Reading nanobody substitutions at a plant glutaredoxin interface

The starting design is a 119-residue nanobody that uses all three CDR loops to sit against a glutaredoxin domain-containing protein from land plants (Embryophyta). Every structure and outcome here reflects what a prediction model makes of the interface, and nothing comes from an experiment.

Target sequence: MEDSLGEEQRMAQAMQEIEKLVQENAVVVFSQSRCCMCHVVKRLFCNLGVGPTVHELDERKEGVDMEKALLRLNNTVVLPTVFVGGKLVGGVDAVMAAHVSGNLVPRLKEAGALWL

Starting nanobody: EVQLVESGGGLVKPGGSLRLSCAASGFTFSSNAMAWFRQAPGKEREFVSKIFSLGQYVYADSVKGRFTISRDNAKNSLYLQMNSLRAEDTAVYYCARPSVLSPPEDDIWGQGTLVTVSS

Predicted starting complex, target first:
Amino acid sequence: MEDSLGEEQRMAQAMQEIEKLVQENAVVVFSQSRCCMCHVVKRLFCNLGVGPTVHELDERKEGVDMEKALLRLNNTVVLPTVFVGGKLVGGVDAVMAAHVSGNLVPRLKEAGALWL
Amino acid sequence: EVQLVESGGGLVKPGGSLRLSCAASGFTFSSNAMAWFRQAPGKEREFVSKIFSLGQYVYADSVKGRFTISRDNAKNSLYLQMNSLRAEDTAVYYCARPSVLSPPEDDIWGQGTLVTVSS
């Protein structure tokens, strides 16, 4: 199957790109510009005084392949996918759970996204 | 093969300075976040500092204002400038490349370099 060999190569390239991007900055959000839940997460970080690095996958040529790679890392919701300190936090439910429990701000401080 | 080799450790008096270096090989250094950890005798290994591939950095509270992490991607090297050293900074210092999407046991560690702060 010719497409399955090409798909494996694209998937590997997408995973490598994700690995590179999450190591570039302390807070990284994979998103789409039309996603309502993605806006909720972006607004939360802005309210905390954190400037996340946002990658809008609908604006990238490799975005479809990156969404497929992110599906392997997550459960049912592909976007938003949030990384803090190079480690997966998860989607909107995981981020909001961490915030409500008082665990999000300490993780942001440990990652260097907040200093105080 | 992936290697991290620390150097620059030694004996220094309280209030002194040391600069640690870590030479990296076997992976694309410029695309990886890098970290320093330390382990004092009888204690658990503890985080000291991390630098992301685009230059953001974080420090443990115990070393803020005294230690400076930096990297030179052209030389595949990670550095830790340690100023105002205290007795409690005595430890073996390790250079690390943390795993990102893989389990923590896939972290890469150097052999360590000993820093002793003593009168």

Numbering runs sequentially along each chain, with no antibody scheme. The site centres on the end of a target helix around Gln23. The binder's Asn32 and Val100 rest against that glutamine, the Ala33 backbone hydrogen-bonds to it, and Ser53 bonds to its backbone.

In CDR2, Phe52 lies across target Gln23, Asn25, Ala26 and Gly85, while Lys50 and Gln56 hydrogen-bond to the target backbone at Gly85 and Ala26, respectively. Leu54 leans on target Glu24, and Val58 on target Ala111 and Gly112. From CDR3, Leu101 reaches a mostly hydrophobic patch of target Met15, Glu19, Leu73 and Phe83. All substitutions are in the binder, and each variant is compared with the reference, meaning the best design so far.

F52E sends computed binding sharply down. The phenyl ring covers target Gln23, Asn25, Ala26 and Gly85, and with glutamate there is no reliable pose. Trading a broad ring for a charge that would be partly buried is the likely cost.

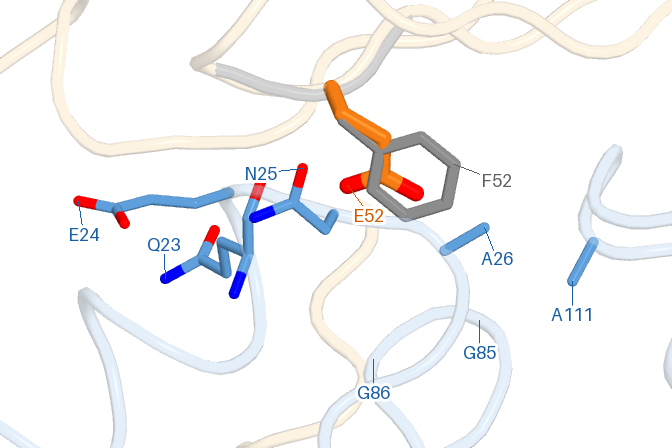
F52E laid onto the earlier pose, with the old side chain gray, the new one orange and target residues, including Gln23, Asn25, Ala26 and Gly85, blue. These views use one predicted model apiece and draw its polar contacts as dashes; the text follows the consensus of the predictions, so the two can differ.

A33S, Q56I and L101F together are strongly disfavored by the calculation. Isoleucine cannot make Gln56's side-chain hydrogen bond to target Ala26, phenylalanine needs more room than leucine beside target Leu73 and Phe83, and serine adds a hydroxyl near target Gln23. The binder's placement becomes uncertain, and the effects cannot be separated.

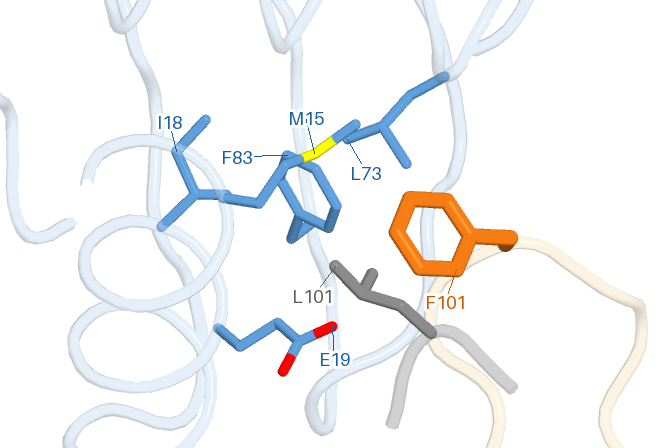
L101F among target Met15, Ile18, Glu19, Leu73 and Phe83.

The variant with F52L, L54R and Q56V ranks far worse. It gives up the ring over target Asn25 and Ala26, puts arginine beside target Glu24 and removes the amide that bonds to the target backbone. No convincing complex emerges to show which matters most.

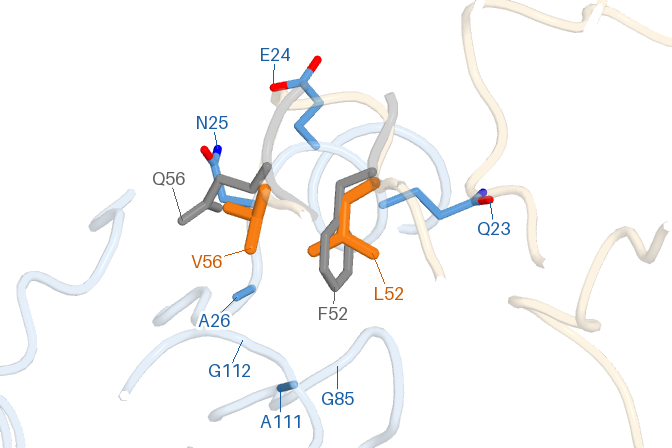
F52L and Q56V laid onto the earlier pose, near target Gln23, Asn25, Ala26 and Gly85.

With L54E, the modelled interaction gets much weaker. Leucine rests on target Glu24, so the substitution would bring like charges together. Repulsion is a reasonable inference, although there is no dependable pose in which to check it.

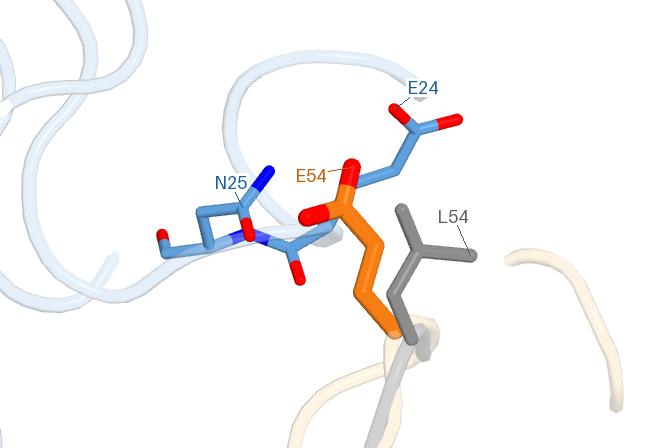
L54E laid onto the earlier pose, beside target Glu24 and Asn25.

F52R is computed to be very unfavorable, and the binder has no clear position on the target. Arginine has a flat end, but it is charged and sits on a flexible chain. That probably makes it a poor replacement for a ring lying against target Ala26 and Gly85.

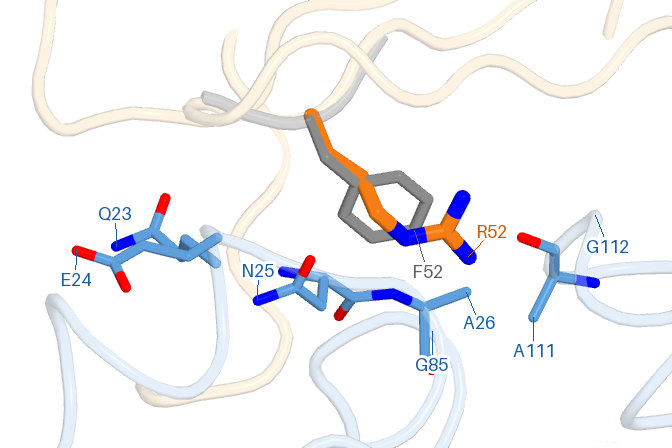
F52R laid onto the earlier pose, near target Gln23, Asn25, Ala26 and Gly85.

Combining N32D, A33L and Q56Y takes computed binding far down. The first two add charge and bulk where CDR1 meets target Gln23, and the third replaces the amide bonded to target Ala26 with a large ring. Crowding or the loss of that bond could be responsible, but the geometry is too uncertain to say.

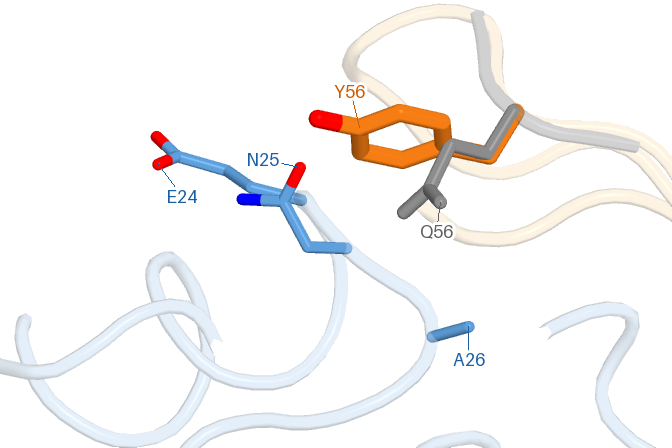
Q56Y laid onto the earlier pose, beside target Glu24, Asn25 and Ala26.

With L54K, computed binding goes up. Lysine keeps the packing against target Glu24, and the two residues now share a backbone-to-backbone hydrogen bond. Its methylene chain can stand in for leucine, and its positive tip plausibly suits the acidic neighbour. This variant becomes the reference.

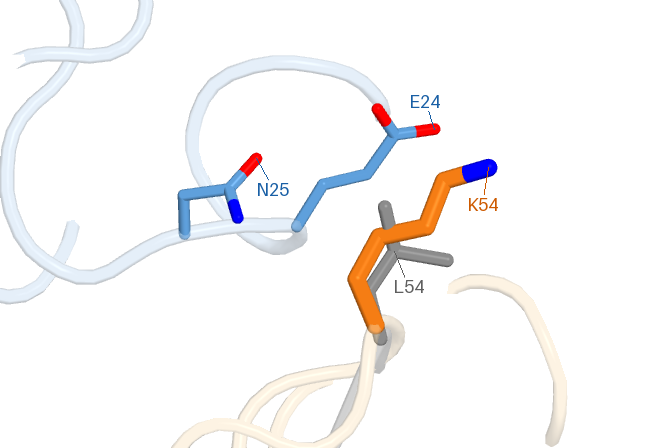
L54K beside target Glu24 and Asn25.

K54R ranks far worse. Where lysine has both packing and a backbone bond with target Glu24, arginine yields no trustworthy complex. Positive charge alone is evidently not enough, and the wider guanidinium group may fit poorly where leucine and lysine are both accommodated. Lys54 stays.

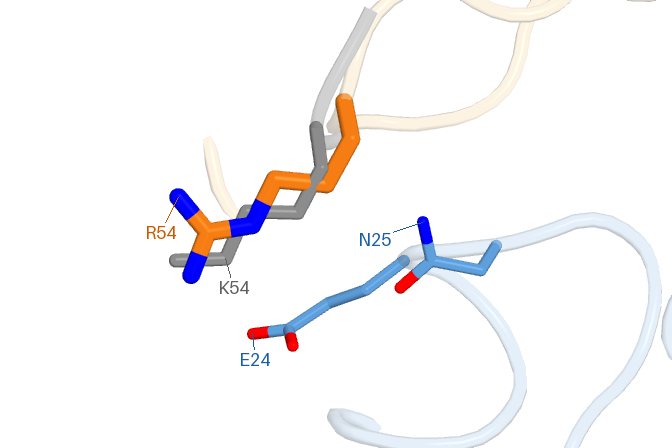
K54R next to target Glu24 and Asn25.

The calculation disfavors S31H, A33F and S99E as a set. His31 rests on target Lys20, which serine only grazes. Phe33 keeps the backbone bond to target Gln23 and adds packing, and the Glu99 backbone bonds to target Lys87, where serine has no steady partner. The binder's Asn32 also gains a bond to target Gln23, and Val100 reaches target Val22 and Gly86. Against these gains, Lys50 loses its hydrogen bond to the target Gly85 backbone. That loss may outweigh the rest, though it cannot be pinned on one substitution. More contacts do not necessarily mean better predicted binding.

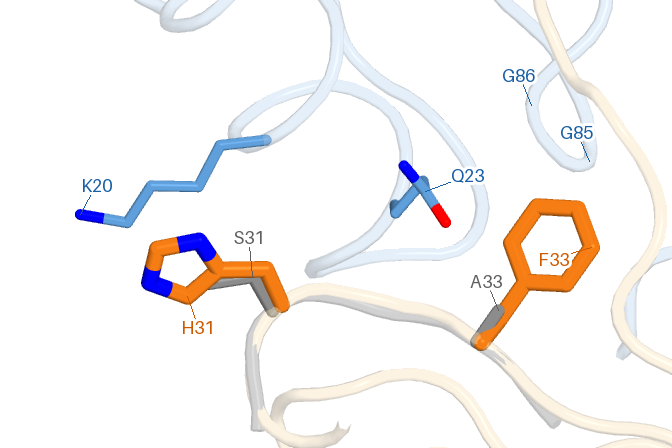
A33F and S31H near target Lys20, Gln23, Gly85 and Gly86.

F52A, K54R and V100S make the modelled interaction much weaker, with no settled pose. Alanine removes the ring spanning target Gln23 to Ala26, and serine replaces the valine that lies against target Glu19 and Gln23. Since K54R is strongly disfavored alone, this says little about the other two.

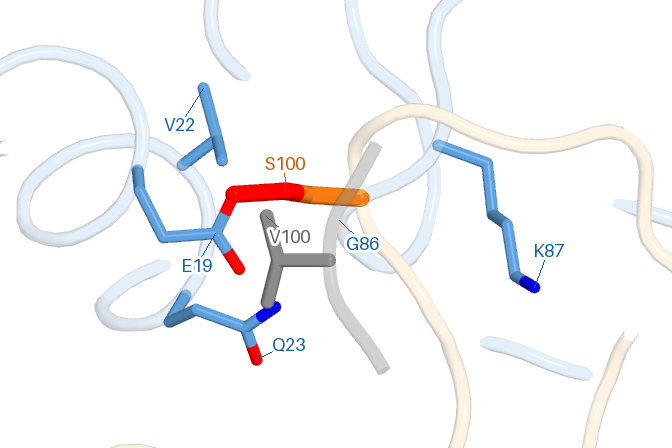
V100S among target Glu19, Val22, Gln23, Gly86 and Lys87.

For N32T, A33Y and F52V, computed binding drops steeply. In the reference Asn32 only brushes target Gln23, Ala33 bonds to it through the backbone and Phe52 covers it and the adjoining loop. Valine is too small to cover the same area, and a new ring at 33 apparently does not compensate. The complex is too poorly defined to divide up the blame.

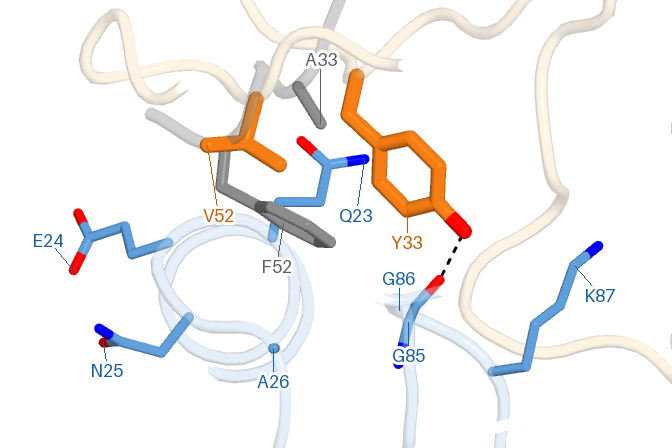
F52V and A33Y near target Gln23, Asn25, Ala26 and Gly85.

The variant carrying S31T, Q56M and V58I ranks far worse and cannot be placed reliably. The changes look conservative, but in this reference Gln56 hydrogen-bonds to target Asn25 and the Ala26 backbone, and methionine lacks the amide for that. Isoleucine adds bulk against target Ala111 and Gly112, while Ser31 has little contact to lose. The missing amide is a plausible cause, though it is not tested alone.

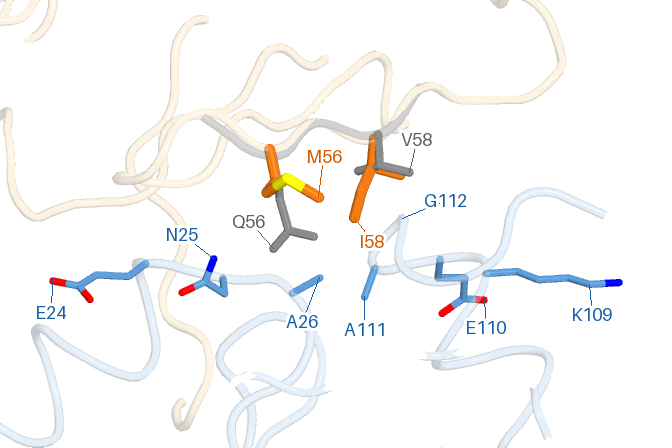
V58I and Q56M laid onto the earlier pose, near target Asn25, Ala26, Ala111 and Gly112.

L101P is strongly disfavored by the calculation. Leucine reaches target Glu19, Leu73 and Phe83, whereas proline is shorter, restricts the loop and has no backbone NH. Either lost hydrophobic packing or a reshaped CDR3 could explain why no clear binding mode remains.

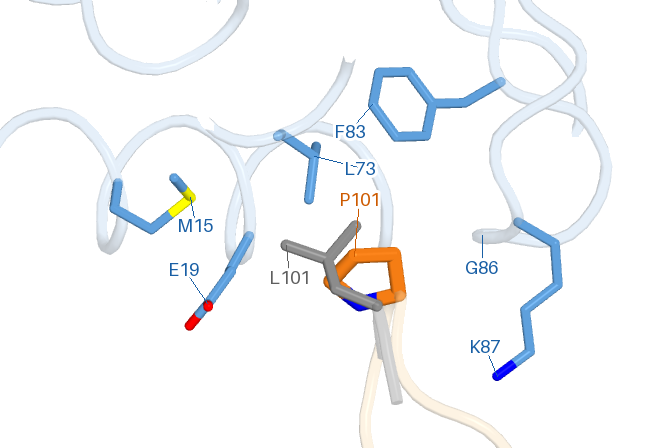
L101P near target Met15, Glu19, Leu73 and Phe83.

Together, F52N, V58S and V100S are computed to be highly unfavorable. Small polar side chains replace the ring over the target's Asn25 loop, the valine on target Ala111 and the valine on target Glu19 and Gln23. The pose becomes unreliable, presumably because so much nonpolar packing goes at once.

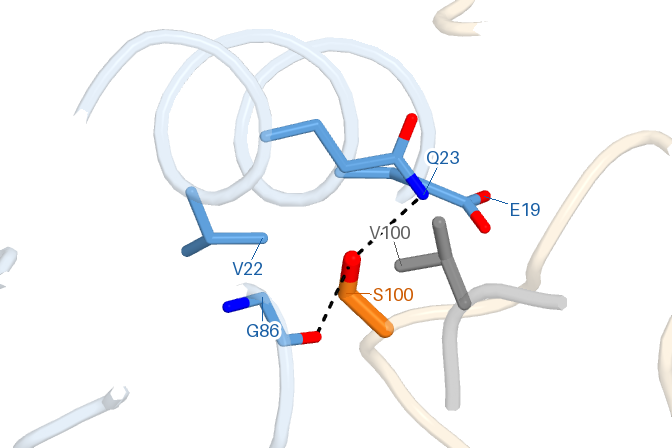
V100S beside target Glu19, Val22, Gln23 and Gly86.

S102R makes the modelled interaction much stronger. Serine has no consistent contact, while arginine lies along target Leu73 and hydrogen-bonds to its backbone. The neighbouring Leu101 also gains backbone-to-backbone bonds with target Gly86 and Leu88. The long side chain seems to bridge a gap that serine cannot, and it may hold CDR3 against the edge of the target strand. The reference now carries L54K and S102R.

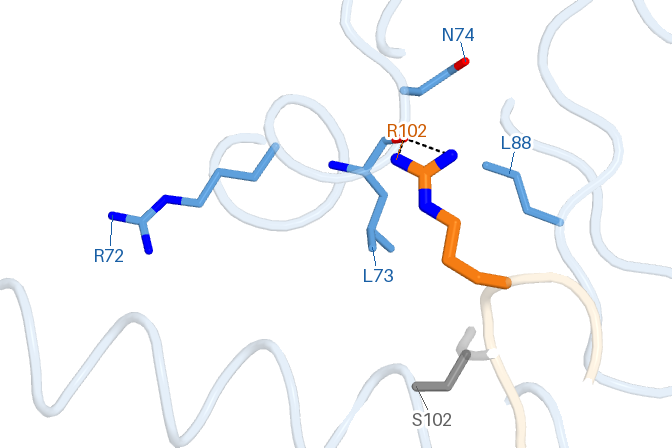
S102R with the old binder laid onto the new pose, near target Arg72, Leu73, Asn74 and Leu88.

With N32H, computed binding goes down. Asparagine and histidine both rest against target Gln23, so the contacts do not explain the difference.

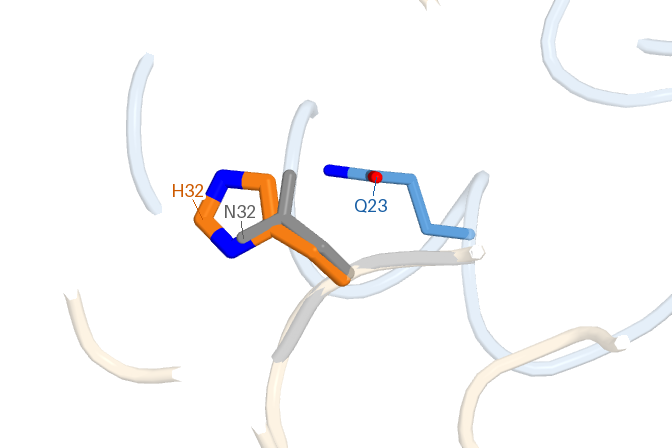
N32H beside target Gln23.

K50Q ranks far worse. Lysine hydrogen-bonds to the target Gly85 backbone, which the shorter, neutral glutamine hardly reaches. The losses extend further, as Gln56 no longer packs against target Ala26 and Leu101 gives up its bonds to target Gly86 and Leu88, although Val100 picks up target Val22. This suggests that Lys50 helps position the neighbouring loops as well as making its own bond.

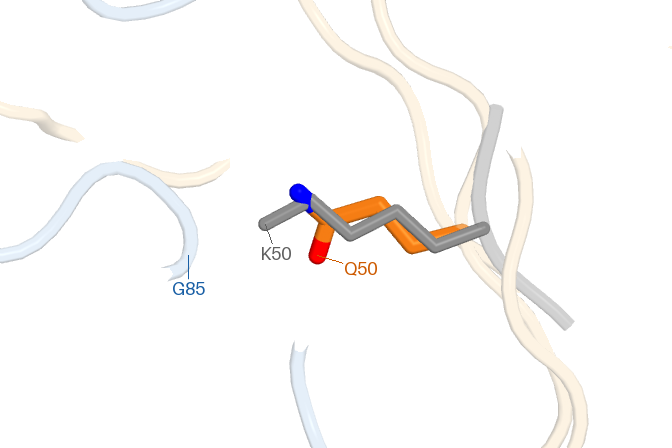
K50Q next to target Gly85.

The calculation strongly disfavors V58R. Valine sits compactly against target Ala111 and Gly112, a surface made largely of backbone. A long, charged side chain probably cannot lie there as neatly, and no credible pose is found for it.

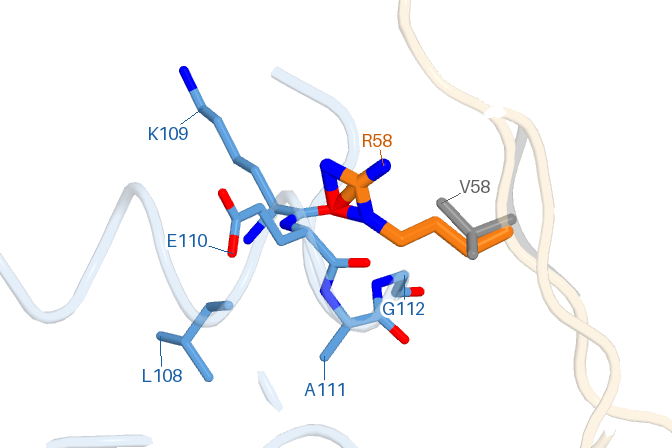
V58R near target Lys109, Glu110, Ala111 and Gly112.

S31W, N32H and F52Y together are favored by the calculation. Trp31 spreads over target Gln16 and Lys20, on a helix face that serine scarcely meets. His32 keeps the packing against target Gln23 and adds a hydrogen bond to it. Tyr52 preserves the phenylalanine's contacts and bonds to the target Ala111 backbone, which its hydroxyl makes possible, and Val100 gains contact with target Gly86. Because N32H alone ranks worse, histidine either behaves differently in this company or is carried by the other two, and neither aromatic substitution is isolated. All three are kept.

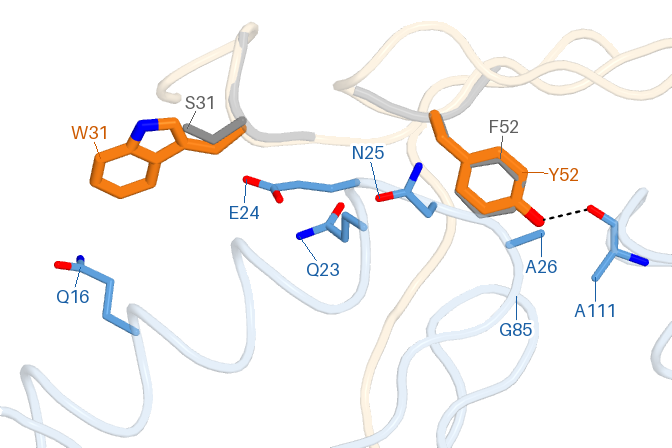
F52Y and S31W with target Gln16, Gln23, Asn25, Ala26, Gly85 and Ala111.

That variant is the best overall. With S31W, N32H, F52Y, L54K and S102R, it ranks far better than the starting design, and its interface is predicted with confidence.

Final nanobody: EVQLVESGGGLVKPGGSLRLSCAASGFTFSWHAMAWFRQAPGKEREFVSKIYSKGQYVYADSVKGRFTISRDNAKNSLYLQMNSLRAEDTAVYYCARPSVLRPPEDDIWGQGTLVTVSS

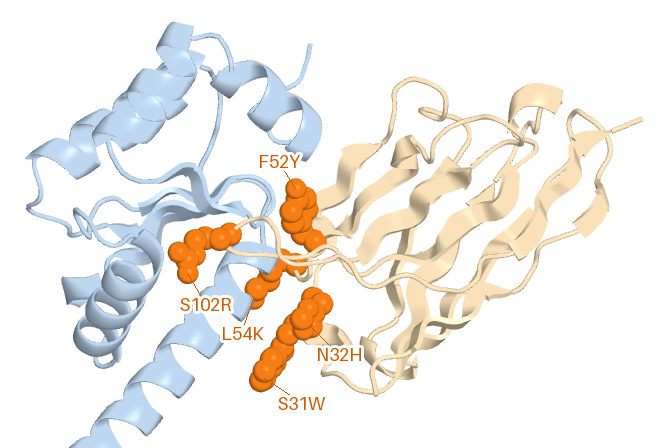
The whole final complex, with the target pale blue, the binder pale orange and the side chains that differ from the start as orange spheres.

For this target, the predictions favor a binder that surrounds the helix end at Gln23 and hydrogen-bonds to the exposed backbone nearby. In CDR2 that means lysine at 50 to reach target Gly85, an aromatic ring at 52 over the target's Asn25 loop, and lysine at 54 beside target Glu24. The best design also retains Ser53, which is never varied, along with the amide of Gln56 and a compact valine at 58.

In CDR3, the predictions favor leucine at 101 against target Leu73 and Phe83, with its backbone free to pair with the target, and arginine at 102 to reach the Leu73 backbone. In CDR1, Trp31 and His32 are supported only in combination with Tyr52.

The changes to avoid, as computed, are charge at 52, glutamate or arginine at 54, glutamine at 50, arginine at 58 and proline at 101. Every variant that shrinks position 52 or replaces Ala33, Gln56 or Val100 also ranks worse, but those substitutions always come with others, so the case against each is less certain.